# A minibinder against a barstar domain, edit by edit

Our target is a barstar (barnase inhibitor) domain-containing protein from Micromonosporaceae.

Here is its sequence: MNDWWGSTDGLTVCSHSALVQVGMVLPVQGRMVVARLDGARMPDDSHVFYEFADALLVPRYFGWNWDALSDCLRDLNWLPAEQYLVVVENAARLLSDNLADRHTLFRMLDRAVRHWASSLGKKPVAFKVLLVCDDDQASPLRQEIANSIGPQAR

And here is the starting minibinder: GLIRRSIYPDNIPPERLERVKEKAVEKLRARGIEAEALVVMRLKPDIYLVVLRDEEGKYYIAGIEVPN

In silico complex, binder last:
Amino acid sequence: MNDWWGSTDGLTVCSHSALVQVGMVLPVQGRMVVARLDGARMPDDSHVFYEFADALLVPRYFGWNWDALSDCLRDLNWLPAEQYLVVVENAARLLSDNLADRHTLFRMLDRAVRHWASSLGKKPVAFKVLLVCDDDQASPLRQEIANSIGPQAR
Amino acid sequence: GLIRRSIYPDNIPPERLERVKEKAVEKLRARGIEAEALVVMRLKPDIYLVVLRDEEGKYYIAGIEVPN
């Protein structure tokens, strides 16, 4: 399949070599936000909050905690678009100082993606998260994310 | 419109940037799609992710390799 972003799954792990093998059509026309983050810059929760808030222009009333970040990712009304693409480089290095927080982030991202995919009768909005890593990191990372989310299927 | 949010400069030499854009456009043209390269993200020295848009406003993402 050449369209790894055309699926209903919005949270995707992609190795560097796999990126050059595929191309994709984004499903919605209109305004697009592209946000780029670096997992190497986010070794702990404080850095995650800062980097996401900066990349997504989160307003100053941001609460700097996991619940606040989750609310922001499900809202984005200050940055209106029909599609959002979040590219996280060095994704295997996310929250390297605290694995419990790392798994909290994975669950939060999965919930945000599912939230946008489940819009009911509203203007379509696509929210996609691409986790980029080295080739040898991709399978372990996919398994870790799946274990973090638990037994429910997507 | 396209809203790009990147906090890291890529430092792509202009000649290399043009080659990356040309390869991305050609990749889509080989599939019958005429699109303009709008954003180039350098993921490694030789690997790029390009966002393109056609005249209908549809967006495309292409991974591009330009060897050293």

Every structure and binding effect you will meet is a prediction, with no measurement behind it.

## Strand 4 and the loop after strand 1

We begin with the binder edits M41I and Y59H, and the calculation rates the pair about level with the start. On strand 2, M41 lies against the target's V34, R36 and V87, while isoleucine keeps only R36. On strand 4, histidine preserves Y59's backbone pairing with target L26 and its packing against L26 and M32, but trades a hydrogen bond to the G30 backbone for one to Q83. One ring seems able to stand in for another. The starting design remains our incumbent, the best so far.

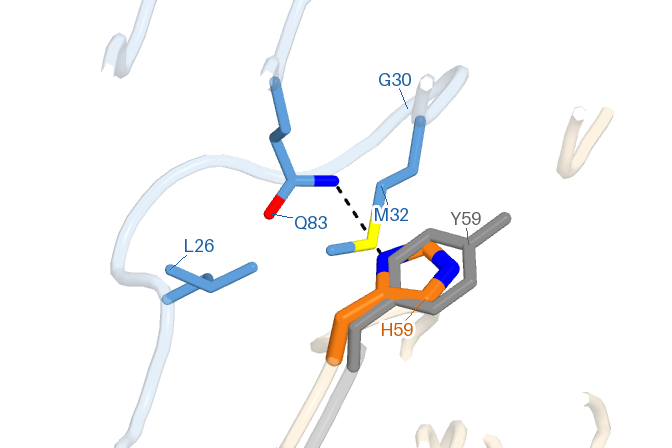
Y59H is shown with the old side chain in gray, the new one in orange, and target residues L26, G30, M32 and Q83 in blue. Only one of the repeated predictions is pictured each time, with dashes for its possible hydrogen bonds; some don't hold up in repeat predictions, and the text doesn't count them.

Now take I7M with I61R. This variant is strongly disfavored, and cannot be placed reliably on the target. I7, in a loop, has no lasting contact to lose, but I61, on strand 4, pairs with the backbone of target M24 and nestles against M24 and L26. A charge in that greasy spot is the likelier culprit, although the edits are not separated.

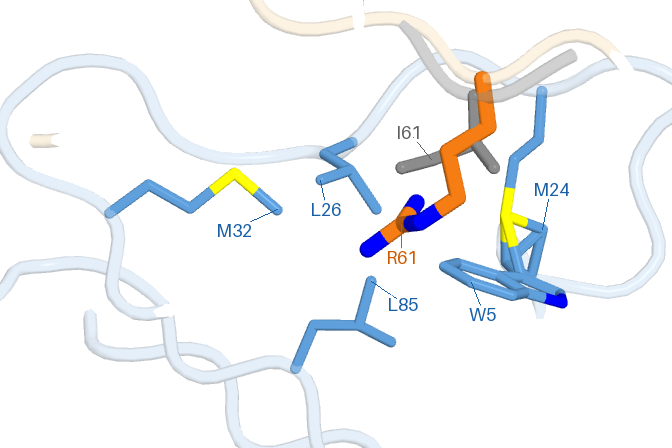
I61R is overlaid on the earlier design's pose, among target W5, M24, L26, M32 and L85.

With S6Q and Y8Q, both in the loop after strand 1, the calculation has no real preference. S6 only grazes target R36, whereas Q6 rests against L57. Y8 contacts target D38 and R41 and hydrogen-bonds to E51, and Q8 gives all that up. Perhaps gain offsets loss, or perhaps neither matters much. We keep neither edit.

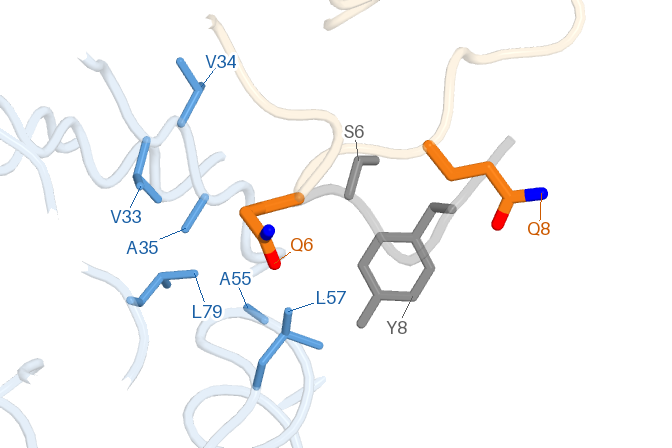
S6Q and Y8Q are shown with the old binder laid onto the new pose, near target V33, V34, A35, A55, L57 and L79.

Next come Y60T and I61L, on strand 4, and the calculation favors them. Threonine touches target V25, as the tyrosine does. Leucine retains the backbone bond to target M24, while its side chain shifts from M24 and L26 to W4, L26 and L85. The binder's helix also engages: L28 meets target G23, and binder R31 hydrogen-bonds to the backbone of Q21 and G23. In exchange, binder L49 and V51 lose some packing, and Y59 loses its bond to target G30. The binder may be seated better overall, but neither edit can claim the credit alone. Both go into the new incumbent.

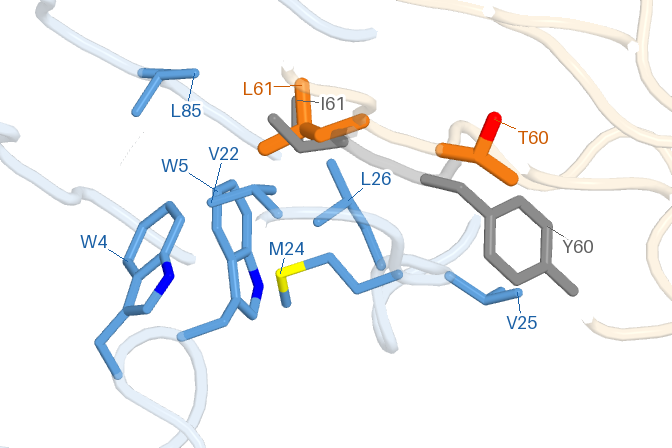
I61L and Y60T appear with target W4, W5, V22, M24, V25, L26 and L85.

What about L61E? It is heavily disfavored. Glutamate touches target W5 and L85 and hydrogen-bonds to W5, but gives up W4, L26 and the backbone pairing with M24. The new helix contacts disappear too. The likely lesson is that a hydrogen bond cannot repay the cost of taking a carboxylate out of water and into a hydrophobic patch. Leucine stays.

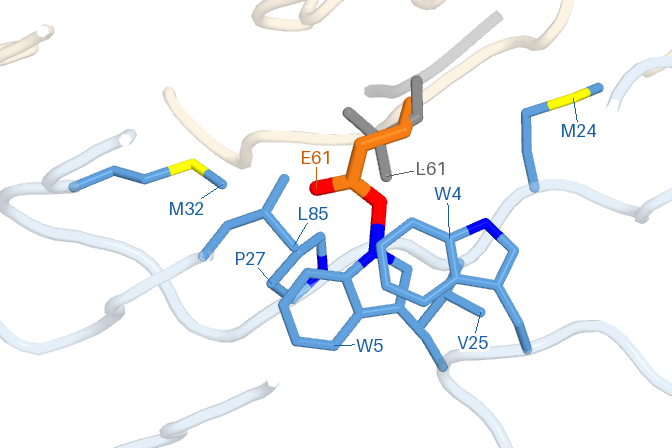
L61E is shown among target W4, W5, M24, V25, P27, M32 and L85.

## Across the sheet and along the helix

On strand 1, R5E makes little difference to the calculation. In this incumbent the arginine only brushes target V34, and glutamate does the same. Elsewhere, some sheet contacts appear while some loop and helix contacts fade. So loosely engaged a side chain can apparently reverse its charge at little cost. We continue with R5.

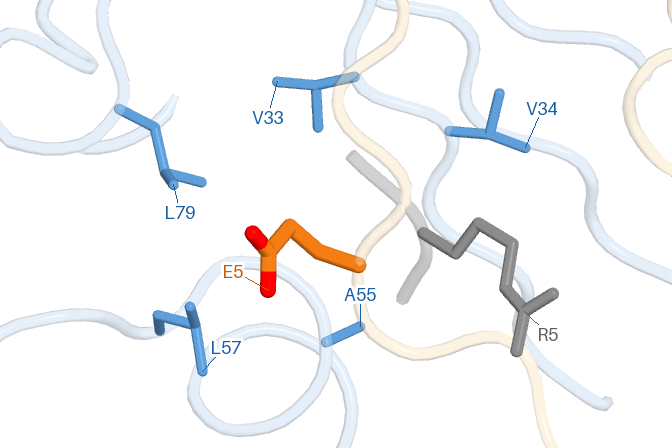
R5E is shown beside target V33, V34, A55, L57 and L79.

The variant combining V51W and K58Y is strongly disfavored, and yields no trustworthy model of the complex. In the incumbent, V51 on strand 3 sits just within reach of target M32 and V34, and K58 on strand 4 lies along V25 and Q29. Tryptophan may be too large for the space between the proteins, but we cannot rule out the tyrosine as the cause. Both edits are dropped.

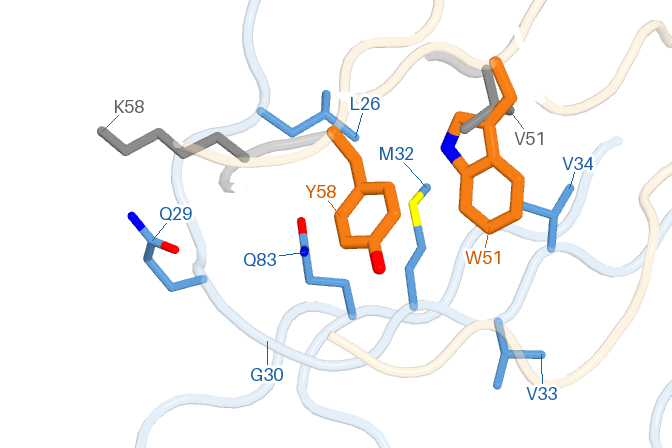
K58Y and V51W are overlaid on the earlier design's pose, with target L26, Q29, G30, M32, V33, V34 and Q83.

Move to the binder's helix and R31K, which comes out about even. Arginine leans against target G23 and hydrogen-bonds to the backbone of Q21 and G23. Lysine keeps the packing without the bonds, which suggests that those bonds contribute little to predicted binding. The incumbent is unchanged.

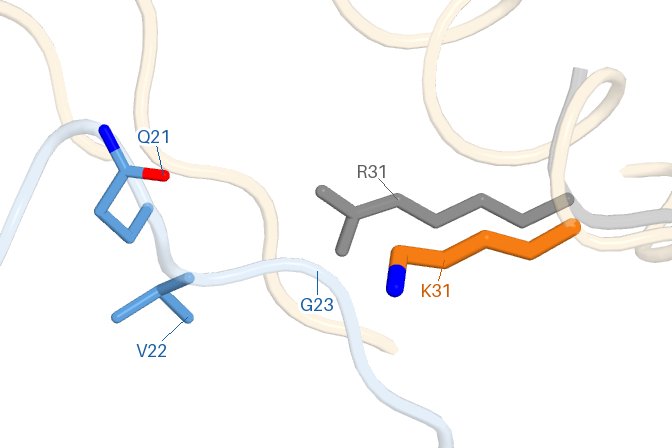
R31K appears next to target Q21, V22 and G23.

Back on strand 4, the calculation disfavors G63W by a wide margin. The glycine makes a backbone hydrogen bond with target V22, and with tryptophan there is no dependable bound arrangement to inspect. Having no side chain, glycine allows a very close approach, and an indole ring plausibly prevents it. We keep G63.

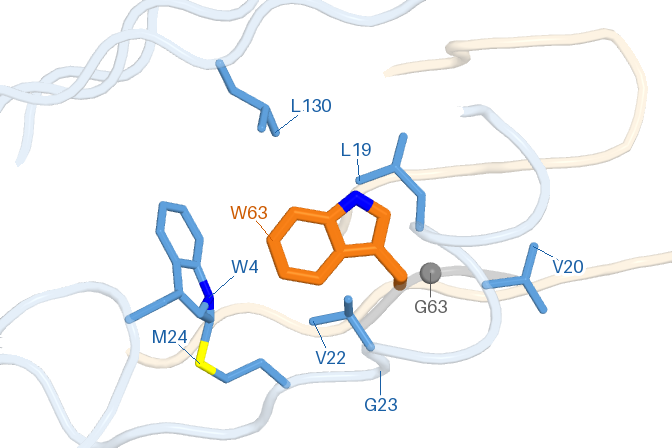
G63W is shown with target W4, L19, V20, V22, G23, M24 and L130.

Then we have K27R, in the helix, and it is disfavored. Lysine hydrogen-bonds to the target backbone at V20 and V22, and arginine keeps these and adds Q21. But look at its neighbors: binder R31 loses its own bond to Q21, and both L28 and R31 lose their packing against target G23. The larger guanidinium group may unsettle the helix's fit, so a residue can gain a contact while the design loses ground. K27 stays.

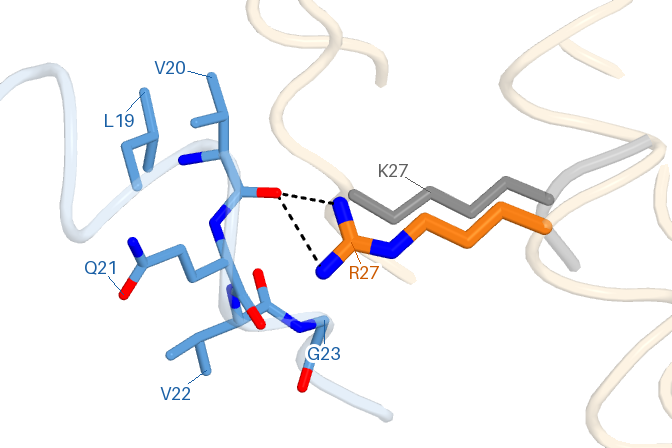
K27R appears alongside target L19, V20, Q21, V22 and G23.

## Around the target's V34 and R36

Consider R4Y, on strand 1. This edit is favored by the calculation. The arginine makes only glancing contact with target V34, whereas tyrosine lies against V34 and R36 and hydrogen-bonds to R36. Binder S6 now settles against R36 too. Tyrosine seems well matched here, offering a ring for the nonpolar surface and a hydroxyl for hydrogen bonding, and the edit also removes a positive charge near a target arginine. This variant becomes the incumbent.

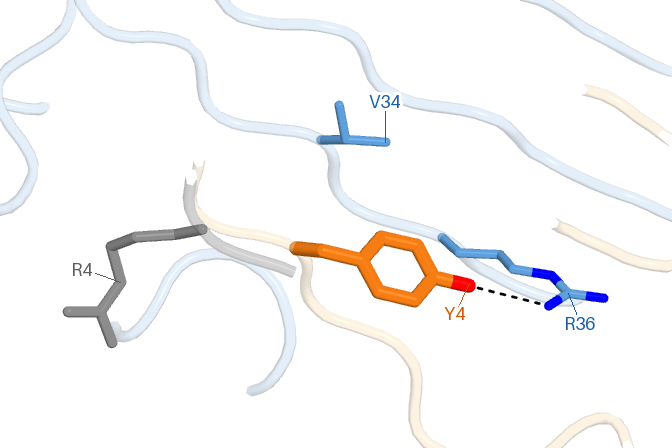
R4Y is shown with target V34 and R36, the old binder laid onto the new pose.

Pair Y4V with D10W, and the result is strongly disfavored. Valine scarcely reaches target V34 and lets go of R36. In the binder's loop, D10 forms a salt bridge with that same R36, while tryptophan finds no stable partner. Each edit withdraws something from the one target arginine, which probably explains the drop, though we cannot divide the blame. Y4 and D10 remain.

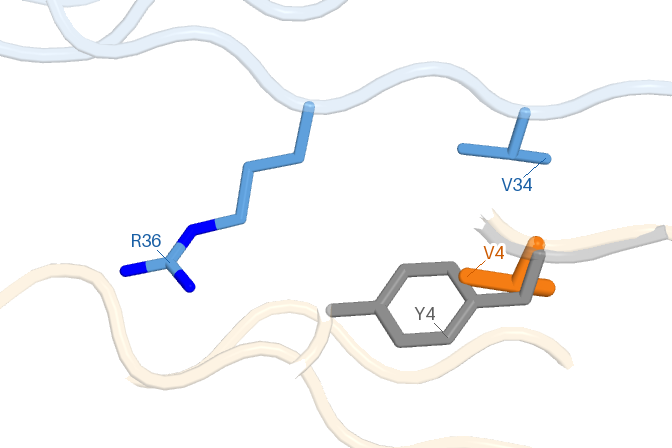
Y4V is shown with target V34 and R36.

## The N-terminal segment and strand 4

The calculation is indifferent to I7V with A62L. In the incumbent, I7 rests against target R41, and the shorter valine merely skims R36, R41, E51 and D54. At position 62, alanine and leucine alike have little contact with target V22 and G23. Some contacts in and just after the binder's helix slip away without evident cost. Neither edit is carried forward.

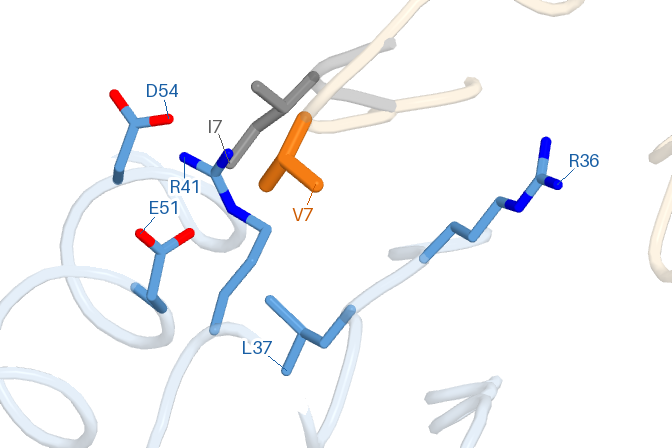
I7V appears among target R36, L37, R41, E51 and D54.

Y59V, on its own, is sharply disfavored. The contacts do not explain this. Valine keeps the backbone pairing with target L26 and the contact with M32, and even adds packing against L26, while the only loss is between binder I7 and target R41. Since histidine is tolerated here, a flat ring may supply something that a short, branched side chain cannot. We hold on to the tyrosine.

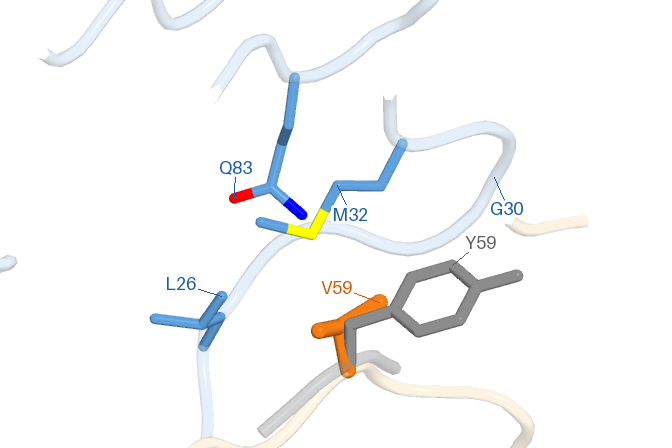
Y59V is shown beside target L26, G30, M32 and Q83.

In the loop, we turn to I7K, which the calculation favors. Isoleucine's contact with target R41 gives way to a salt bridge between lysine and target E51. Nearby, binder Y8 hydrogen-bonds to E51, and R5 gains packing against target A35. With valine changing little at this position, the benefit plausibly comes from a long, positively charged side chain reaching the target's acidic helix. K7 joins the incumbent.

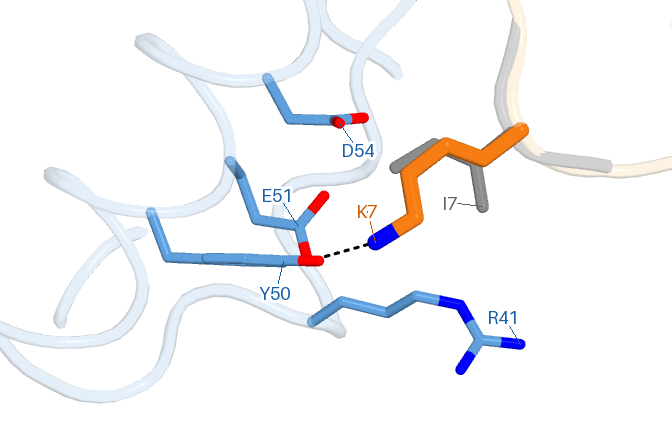
I7K appears with target R41, Y50, E51 and D54.

Y8E together with L61V is roughly a tie with that incumbent. Glutamate abandons the tyrosine's contacts with target R41 and E51. Binder K7 adds a salt bridge to target D54, though it also comes up against the like-charged R41. Valine at 61 loses leucine's close packing and backbone bond, and only lightly touches target G23, M24, M32 and L85. The added bridge may compensate, or staying nonpolar at 61 may matter more than the exact fit. The incumbent stands.

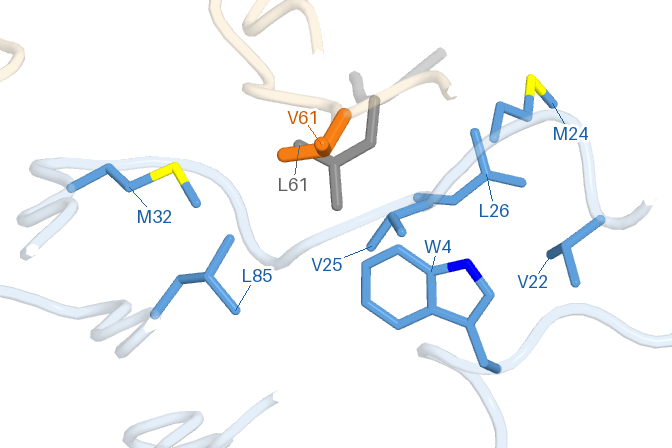
L61V is shown among target W4, V22, M24, V25, L26, M32 and L85.

Now G1Y with Y59Q: the calculation disfavors this variant. At the binder's N terminus, tyrosine keeps the backbone bond to target M32 and adds contact with the target's R31. Q59 keeps the pairing with target L26, lies against L26 and M32, and hydrogen-bonds to Q83 and the G30 backbone. Binder Y8 moves its hydrogen bond from target E51 to the D38 backbone. These contacts give no clear reason for a decline. Losing the ring at 59 would fit the other variants there, but G1Y may contribute. Neither is kept.

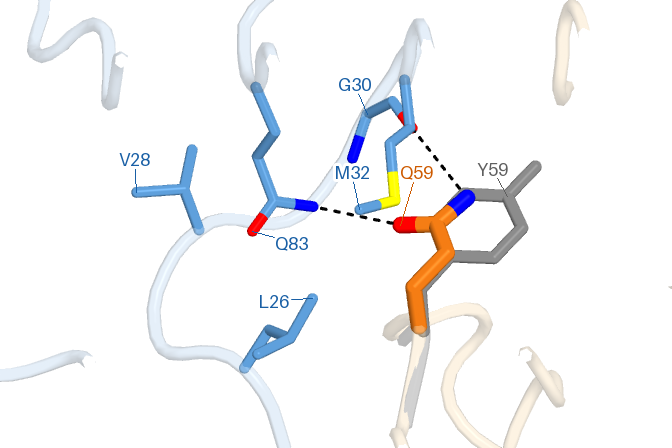
Y59Q appears with target L26, V28, G30, M32 and Q83.

## The interface as a whole

The best design overall carries R4Y, I7K, Y60T and I61L, and the calculation strongly favors it over the start.

Here is its sequence: GLIYRSKYPDNIPPERLERVKEKAVEKLRARGIEAEALVVMRLKPDIYLVVLRDEEGKYTLAGIEVPN

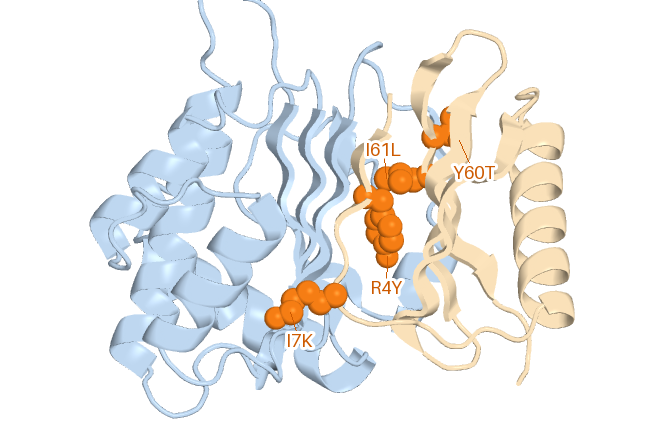
The whole final complex shows the target in pale blue and the binder in pale orange, with side chains that differ from the start as orange spheres.

So what does this target want? The predictions favor backbone pairing along both edges of the binder's sheet: strand 1 with target M32, V34 and R36, and strand 4 with V22, M24 and L26. On strand 4, they favor a nonpolar side chain at 61, glycine over bulk at 63, and apparently an aromatic ring at 59. On the other side, they favor tyrosine at 4 and probably aspartate at 10, both engaging target R36, with lysine at 7 reaching target E51. In the helix, lysine is preferred to arginine at 27.

Binder positions 5, 6, 8, 31, 41 and 62 appear to tolerate the substitutions tried, though most are tested only in pairs. The predictions argue against a charge at 61, tryptophan at 63 and possibly at 51, valine at 59, and taking away the partners of the target's R36.